The target is a helix-turn-helix domain-containing protein from Streptomyces.

Target sequence: MSTRTYRLEDPGLLRRLMQRTGDGRAVSIRGLAEATGVHHSTIGHLLTGQQETASEDLAQAIADRVGVDLAILWIQDGRTARSLRRLVMTA

Starting antibody Fv, numbered sequentially along each chain: VH: EVQLVESGGGLVQPGRSLRLSCTTSGFKFKYVSMSWFRQAPGKGLEWVGFIKDELDNYTAEYAAFVKGRFTISRDDSRSIAYLQMTSLKPEDTAVYYCSRGLELGSEYEYWGQGTLVTVSS VL: DILMTQTPLSLSVTPGQPASISCKSSQSLLDSDGYNLLYWYLQKPGQSPQLLIYEASNRYSGVPERFSGSGSGTDFTLKIRRVEAEDVGVYYCMQSLQTPVTFGQGTKVEIK

Computed backbone of the complex, before any changes:
């Protein structure tokens, strides 16, 4: 089970990636929720910034559905970043 | 927590102007559309209009009864939406609410407490 | 504009008994993805509206199981299996398929 979480720094970028030209190219909030296995309010709250983080599984599923690498949308938030900071600060 | 607080209501004479504010917190205001609703005393709910975010060029739409008299605007740096009302009529007397939608015309999860506008001679 | 018609406009219910509210729209509320953009709100006395049901049949977070929504297209129903004193207020259906966003006239529910 993953202990990592990811932060969505730019909800506007996610919304742009959900939009498409032409019929059937866009994915709606409901479409993305269905594809990622979460309640549509989770996607909506990420887009409003009310919710700033997601589990690794959700962050990856969102990135996959909109067709980008995880790192385009998400910044890892958690133990790895703090571990690196701790190593640097003890010098 | 999400908060919406309307202010600026009061008693005004017909023909005058009033600006309402909707102060928000608990979400990234710049990424959302904001709607205004109203409710005349003892009557039902009525949509006034909305304003979209920067991605949609801040476009606004209004109910027909507005007839160019009201303007919705926003200040993203302060997380405030505004309803500028001009040429006020007695039939504009109502409690005015702001609310946040998730996407165009979607569920309105959060409503402010409302601010009363009374238009009377 | 999409006209929303609620019936009844007033309902007096004995505690513990069911209640049913109808909402009819002047045109279909199905969007291109097959979702009904129909919402139910409760406005308790002296309060702002609160969301009960989204997309015709889904209970919003924290809404008791005694509330249920059903219907599709133009005909929708809100049911309360066993009315409680806290359920008193005015119920509104709302469509968000197109602007202007429109509401039904409201159904006032009282305990008798």
């Amino acid at each position: 089970m993953s202990t990592r979480t990811y932060r969505l720094e730019d909800p506007g970028l996610l919304r742009r990636l959900m939009q498409r030209t032409g019929d059937g190219r866009a994915v709606s909030i409901r479409g993305l929720a269905e594809a990622t296995g979460v309640h549509h309010s989770t996607i909506g709250h990420l887009l409003t910034g009310q919710q700033e983080t997601a589990s690794e599984d959700l962050a990856q599923a969102i990135a996959d559905r909109v067709g980008v690498d995880l790192a385009i949308l998400w910044i890892q938030d958690g133990r790895t970043a703090r571990s690196l900071r701790r190593l640097v600060m003890t010098a | 927590e999400v908060q919406l607080v309307e202010s600026g209501g009061g008693l005004v004479q017909p023909g005058r102007s009033l600006r309402l504010s909707c102060t928000t917190s608990g979400f990234k205001f710049k990424y959302v559309s904001m709607s205004w609703f109203r409710q005349a005393p003892g009557k039902g709910l009525e949509w006034v209009g909305f304003i979209k975010d920067e991605l949609d060029n801040y476009t606004a739409e209004y109910a027909a009864f507005v007839k160019g008299r009201f303007t919705i605007s926003r200040d993203d740096s302060r997380s405030i939406a505004y309803l500028q009302m001009t040429s006020l009529k007695p039939e504009d007397t109502a409690v005015y609410y702001c609310s946040r939608g998730l996407e165009l015309g979607s569920e309105y999860e959060y409503w402010g407490q409302g601010t009363l506008v009374t238009v009377s001679s | 504009d999409i006209l929303m018609t609620q019936t009844p406009l007033s309902l007096s219910v004995t505690p513990g008994q069911p209640a049913s509210i109808s909402c009819k729209s002047s045109q279909s509320l199905l969007d291109s993805d097959g979702y009904n953009l129909l919402y139910w709100y409760l406005q308790k006395p002296g309060q702002s509206p609160q969301l009960l049901i989204y997309e015709a049949s889904n209970r919003y977070s924290g809404v008791p199981e005694r509330f249920s929504g059903s219907g599709s297209g133009t005909d929708f129903t809100l049911k309360i299996r066993r009315v409680e004193a806290e359920d008193v207020g005015v119920y509104y259906c709302m469509q968000s398929l197109q602007t202007p966003v429109t509401f039904g006239q409201g159904t006032k529910v009282e305990i008798k």

All structures and binding changes here are computed predictions rather than measurements.

Q: In CDR-H1, heavy Y31 hydrogen-bonds to target D10 and rests on P11 and G12. In CDR-H2, heavy D53 forms a salt bridge with target R15. What happens to binding with heavy Y31F and D53E?

A: Predicted binding deteriorates sharply, and the mutant cannot be placed reliably on the target. Removing the hydroxyl or lengthening the acid could each upset a polar contact.

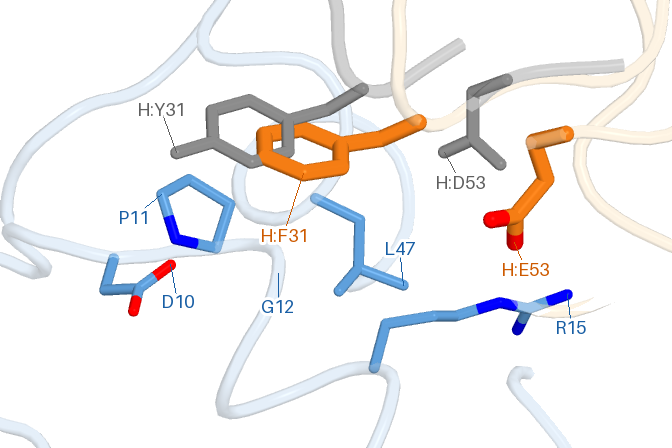
Heavy Y31F and D53E near target D10, P11, G12 and R15, with old side chains gray, new ones orange and target residues blue. These views use one predicted model apiece and draw its polar contacts as dashes; the text counts only contacts that most of the models share.

Q: Heavy D56 in CDR-H2 pairs with target R15. In CDR-H3, heavy E103 touches target I29 and heavy E109 hydrogen-bonds to target H45. Are heavy D56H, E103R and E109M together enhancing, neutral or detrimental?

A: Strongly detrimental, by prediction. No dependable binding arrangement emerges, perhaps because the acids that supply the salt bridge and hydrogen bond disappear together.

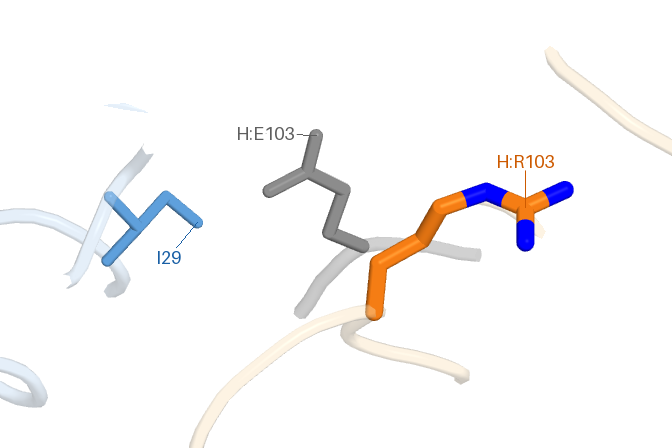
Heavy E103R beside target I29, overlaid on the reference pose.

Q: Heavy F27 in CDR-H1 lies against target Q50. Is the heavy F27V mutant predicted to bind more strongly?

A: No, it is predicted to bind far more weakly, and its position is uncertain. Valine may be too small to replace the ring in covering target Q50 or supporting the binder's loop.

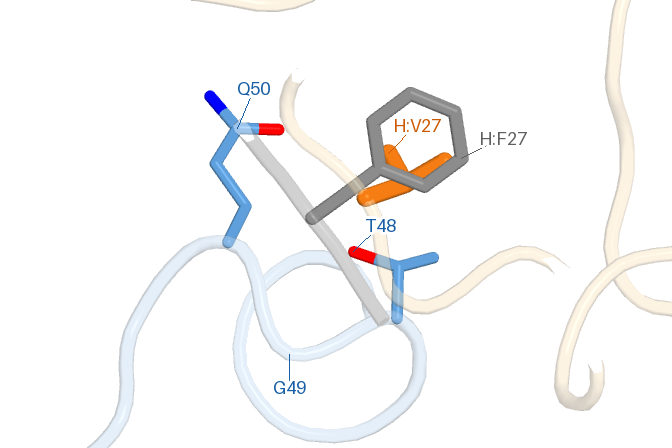
Heavy F27V with target T48, G49 and Q50.

Q: Heavy Y110 in CDR-H3 packs against and hydrogen-bonds to target Q50, while light L37 in CDR-L1 grazes target R30. Should I prioritize heavy Y110Q with light L37I?

A: No, deprioritize it; predicted binding falls steeply. The complex is unresolved. Losing tyrosine's ring and hydroxyl seems the likelier cause, though neither substitution is tested alone.

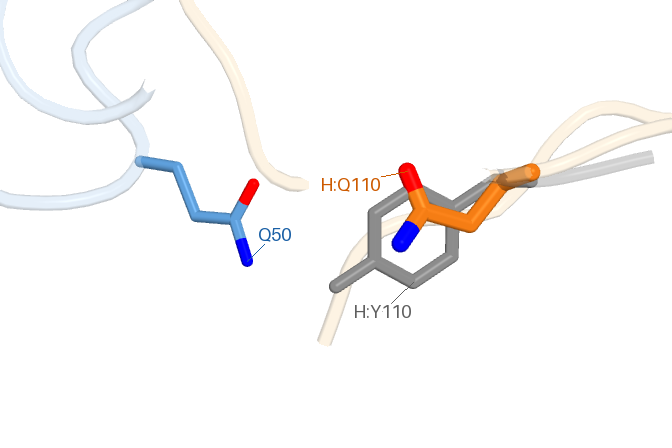
Heavy Y110Q beside target Q50.

Q: Heavy E107 in CDR-H3 touches and hydrogen-bonds to target H40, while light N58 in CDR-L2 has no stable contact. What happens with heavy E107Y and light N58W?

A: Binding is predicted to improve, and this mutant becomes the reference. Heavy Y107 lies against target H40 without the hydrogen bond, light W58 meets target R30, and heavy L102 gains target L47. Aromatic rings suit the flat faces of histidine and arginine, which may explain the pair's benefit.

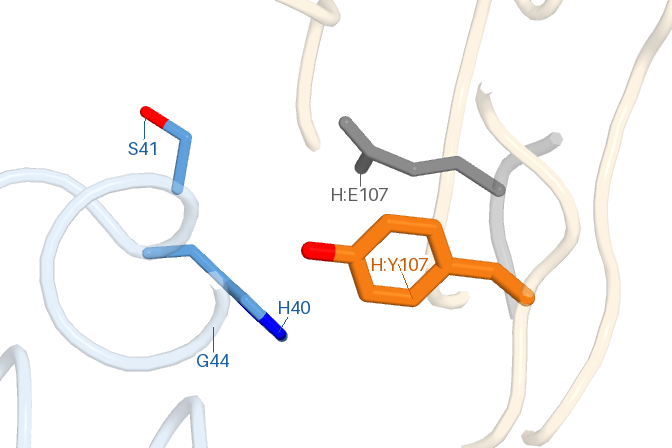
Heavy E107Y with target H40, S41 and G44.

Q: In CDR-H3, heavy L102 sits against target I29, G44, L47 and T48, while heavy G105 and S106 make no lasting contact. How would you classify heavy L102I, G105E and S106P?

A: Enhancing, in the prediction, so all three join the reference. Heavy I102 keeps the same partners, heavy E105 brushes target I29, and heavy P106 remains unengaged. The contacts do not explain the gain, though proline might stiffen the loop.

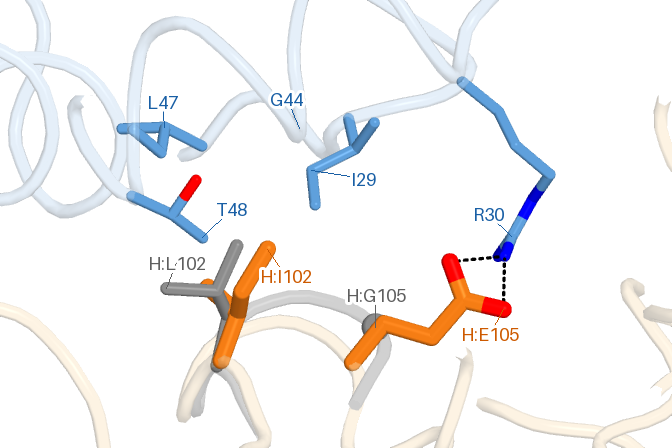
Heavy L102I and G105E with target I29, G44, L47 and T48.

Q: Heavy G101 in CDR-H3 has no regular target partner. Is heavy G101H predicted to bind more strongly?

A: No, predicted binding is comparable, and the reference keeps glycine. Histidine finds no partner either, and heavy I102 loses target I29 at little apparent cost.

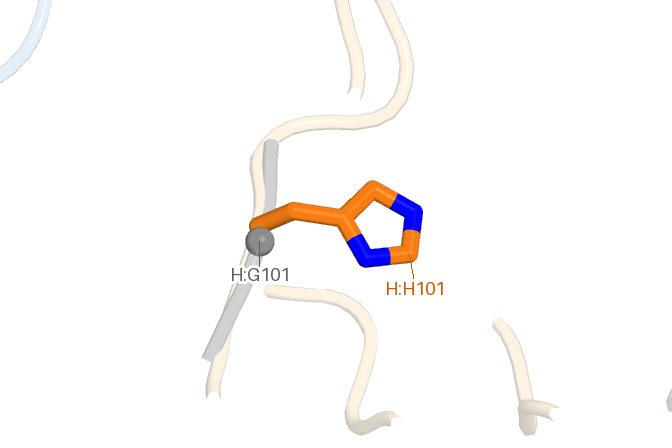
A close-up of heavy G101H.

Q: Heavy D56 pairs with target R15, heavy I102 covers the patch around target L47, and heavy Y110 hydrogen-bonds to target Q50. Should I prioritize heavy D56Y, I102Q and Y110F?

A: No; computed binding drops greatly, with no trustworthy placement. Losing a charge, putting an amide on a largely nonpolar patch and removing a hydroxyl could each contribute.

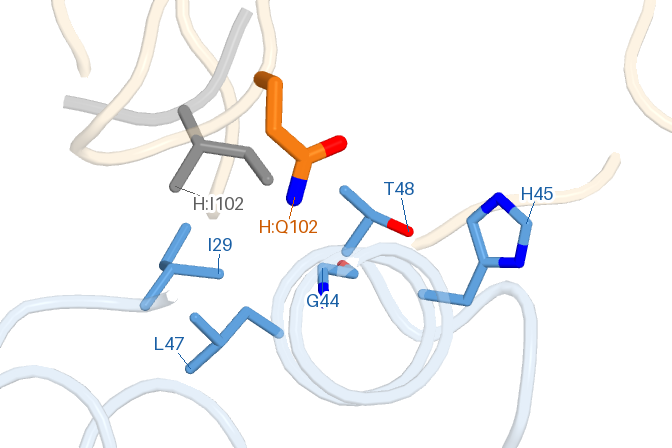
Heavy I102Q among target I29, G44, H45, L47 and T48.

Q: Neither light N36 in CDR-L1 nor light S61 in CDR-L2 consistently reaches the target. What happens with light N36S and S61I?

A: Modelled binding improves, and both enter the reference. Light I61 skims target H39 and S41, and light Y60 gains target H40, while heavy L104 loses target I29. A closer fit of CDR-L2 against the histidines may be responsible.

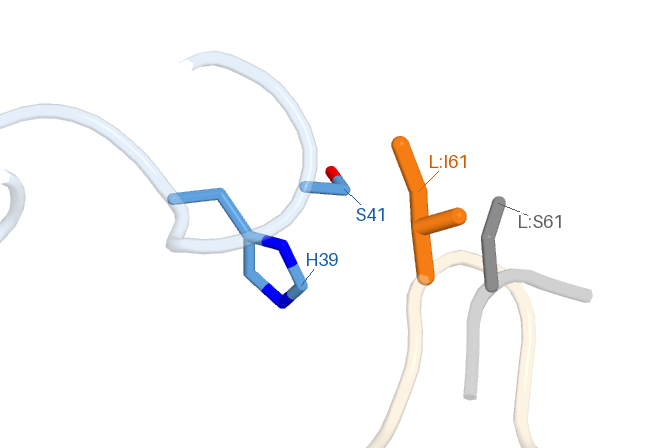
Light S61I with target H39 and S41.

Q: Light R59 in CDR-L2 makes a backbone hydrogen bond to target H39. Is light R59G enhancing, neutral or detrimental?

A: Enhancing, as computed, and it becomes the reference. The backbone bond survives, while heavy Y107 gains packing against target H40 and light framework Y54 against target R30. Glycine's small size or flexibility may let its neighbors settle closer.

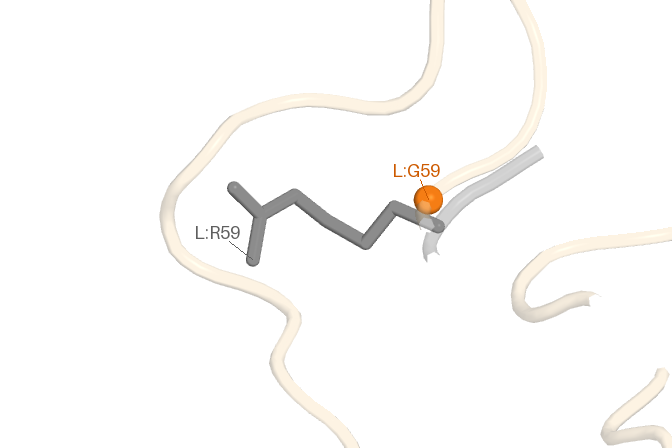
A close-up of light R59G.

Q: Heavy Y31 rests on target P11 and G12, and heavy L104 in CDR-H3 now contacts target R15, M18, Q19 and I29. Is heavy Y31K with L104A predicted to bind more strongly?

A: No, it is expected to bind much more weakly. Heavy K31 forms a salt bridge with target D10 and still touches P11, but heavy A104 only grazes target R15. The packing just gained by heavy Y107 and light Y54 disappears, as does a hydrogen bond from light W58 to target H39. The new charge pair apparently cannot repay these losses.

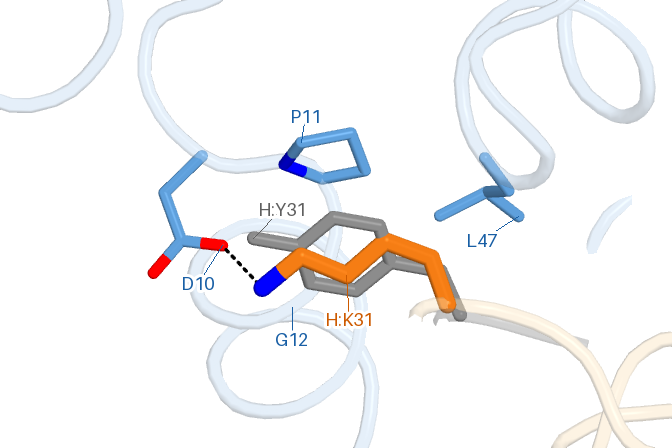
Heavy Y31K with target D10, P11 and G12.

Q: Heavy L104 occupies the patch around target M18, heavy Y107 lies on target H40, and heavy E109 hydrogen-bonds to target H45. Should I prioritize heavy L104R, Y107L and E109S?

A: No; predicted binding falls heavily, and the binder has no clear position. Arginine may be repelled by target R15, while the smaller residues may serve the histidines poorly.

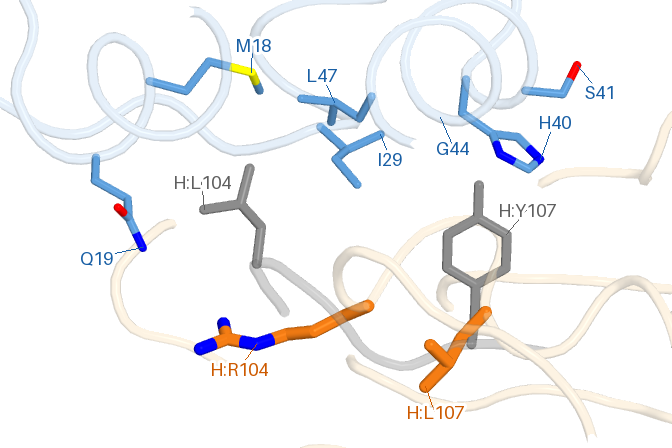
Heavy L104R and Y107L overlaid on the reference pose, with target M18, Q19, I29 and H40.

Q: Heavy R100 in CDR-H3 hydrogen-bonds to target T48 and Q50, and light E55 in CDR-L2 forms a salt bridge with target R30. What happens with heavy R100I and light E55Q?

A: Predicted binding stays about level, so the reference stands. Heavy I100 scarcely reaches target T48. Light Q55 keeps the packing and backbone bond to target R30, trading the salt bridge for a hydrogen bond. Either the lost contacts matter little or the substitutions offset each other.

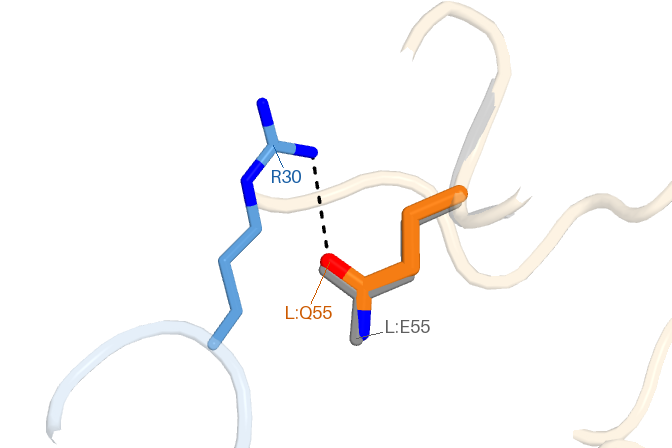
Light E55Q beside target R30.

Q: Heavy G26 in CDR-H1 brushes target Q50, and light G59 has its backbone bond to target H39. How would you classify heavy G26Q with light G59S?

A: Detrimental, by prediction. Both contacts persist, but light Y54 loses target R30, light Y60 loses target H40, and light W58 no longer hydrogen-bonds to target H39. These losses suggest that serine disturbs CDR-L2, although its effect is not isolated.

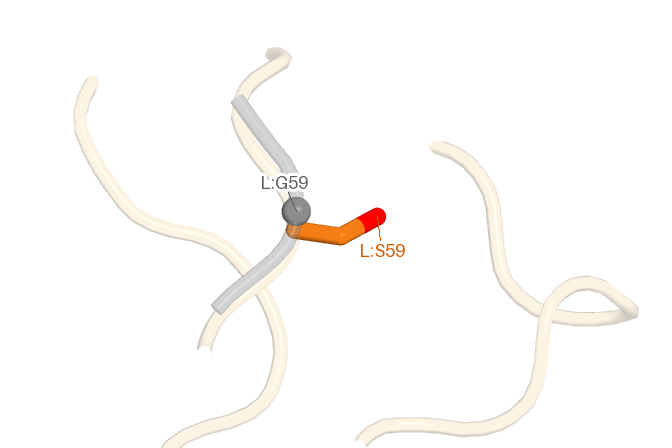
A close-up of light G59S.

Q: Heavy L104 covers the target M18 patch, light Y35 in CDR-L1 lies on target R30 and hydrogen-bonds to E34, and light G59 bonds to target H39. Are heavy L104E, light Y35G and light G59N predicted to strengthen binding?

A: No, modelled binding weakens. Heavy E104 gains a salt bridge to target R15 and a hydrogen bond to Q19, but light G35 hardly reaches target R30 and light N59 disengages. Heavy L55, heavy Y107 and light Y54 also lose packing. Together, the losses probably outweigh the new polar bonds.

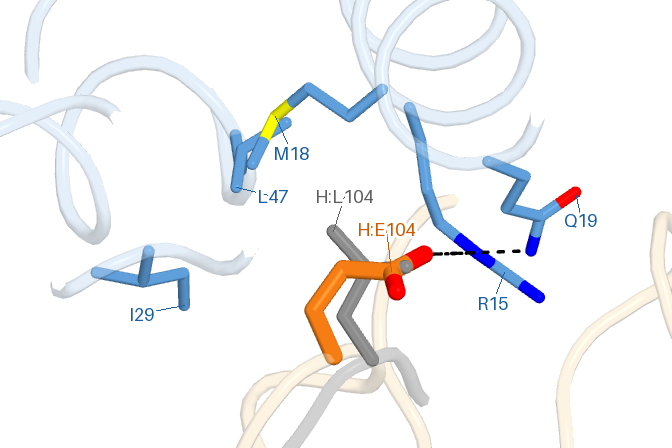
Heavy L104E with target R15, M18, Q19 and I29.

The best design overall carries heavy L102I, G105E, S106P and E107Y with light N36S, N58W, R59G and S61I. It is predicted to bind far better than the start, through a confidently modelled interface.

Final sequence: VH: EVQLVESGGGLVQPGRSLRLSCTTSGFKFKYVSMSWFRQAPGKGLEWVGFIKDELDNYTAEYAAFVKGRFTISRDDSRSIAYLQMTSLKPEDTAVYYCSRGIELEPYYEYWGQGTLVTVSS VL: DILMTQTPLSLSVTPGQPASISCKSSQSLLDSDGYSLLYWYLQKPGQSPQLLIYEASWGYIGVPERFSGSGSGTDFTLKIRRVEAEDVGVYYCMQSLQTPVTFGQGTKVEIK

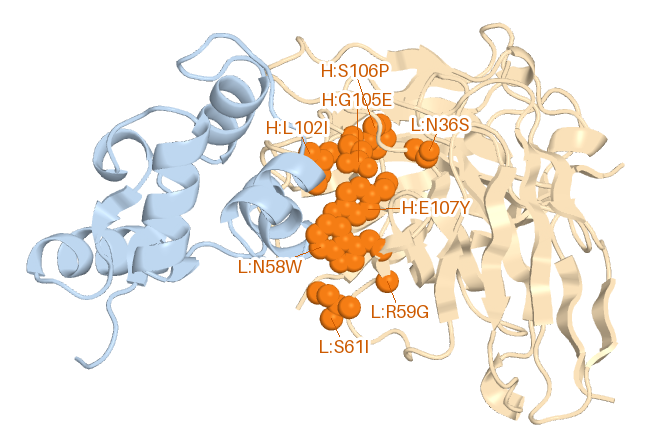
The final complex, with the target pale blue, the binder pale orange and side chains that differ from the start as orange spheres.

For this target, the predictions favor aromatic residues around target R30, H39 and H40, supplied by heavy Y107 and light Y35, Y54, W58 and Y60, with glycine at light 59. They also favor aliphatic side chains at heavy 102 and 104, against target M18, I29 and L47.

The favored design keeps heavy F27 and Y110 at target Q50, heavy Y31 at target P11, the acids heavy D53 and D56 at target R15, and heavy E109 at target H45. Of all these preferences, only heavy F27 and light G59 rest on single substitutions; the others are inferred from contacts and combined changes.

The predictions argue against shrinking the packing residues, stripping those acids, restoring a side chain at light 59, or giving up broad packing for a new salt bridge.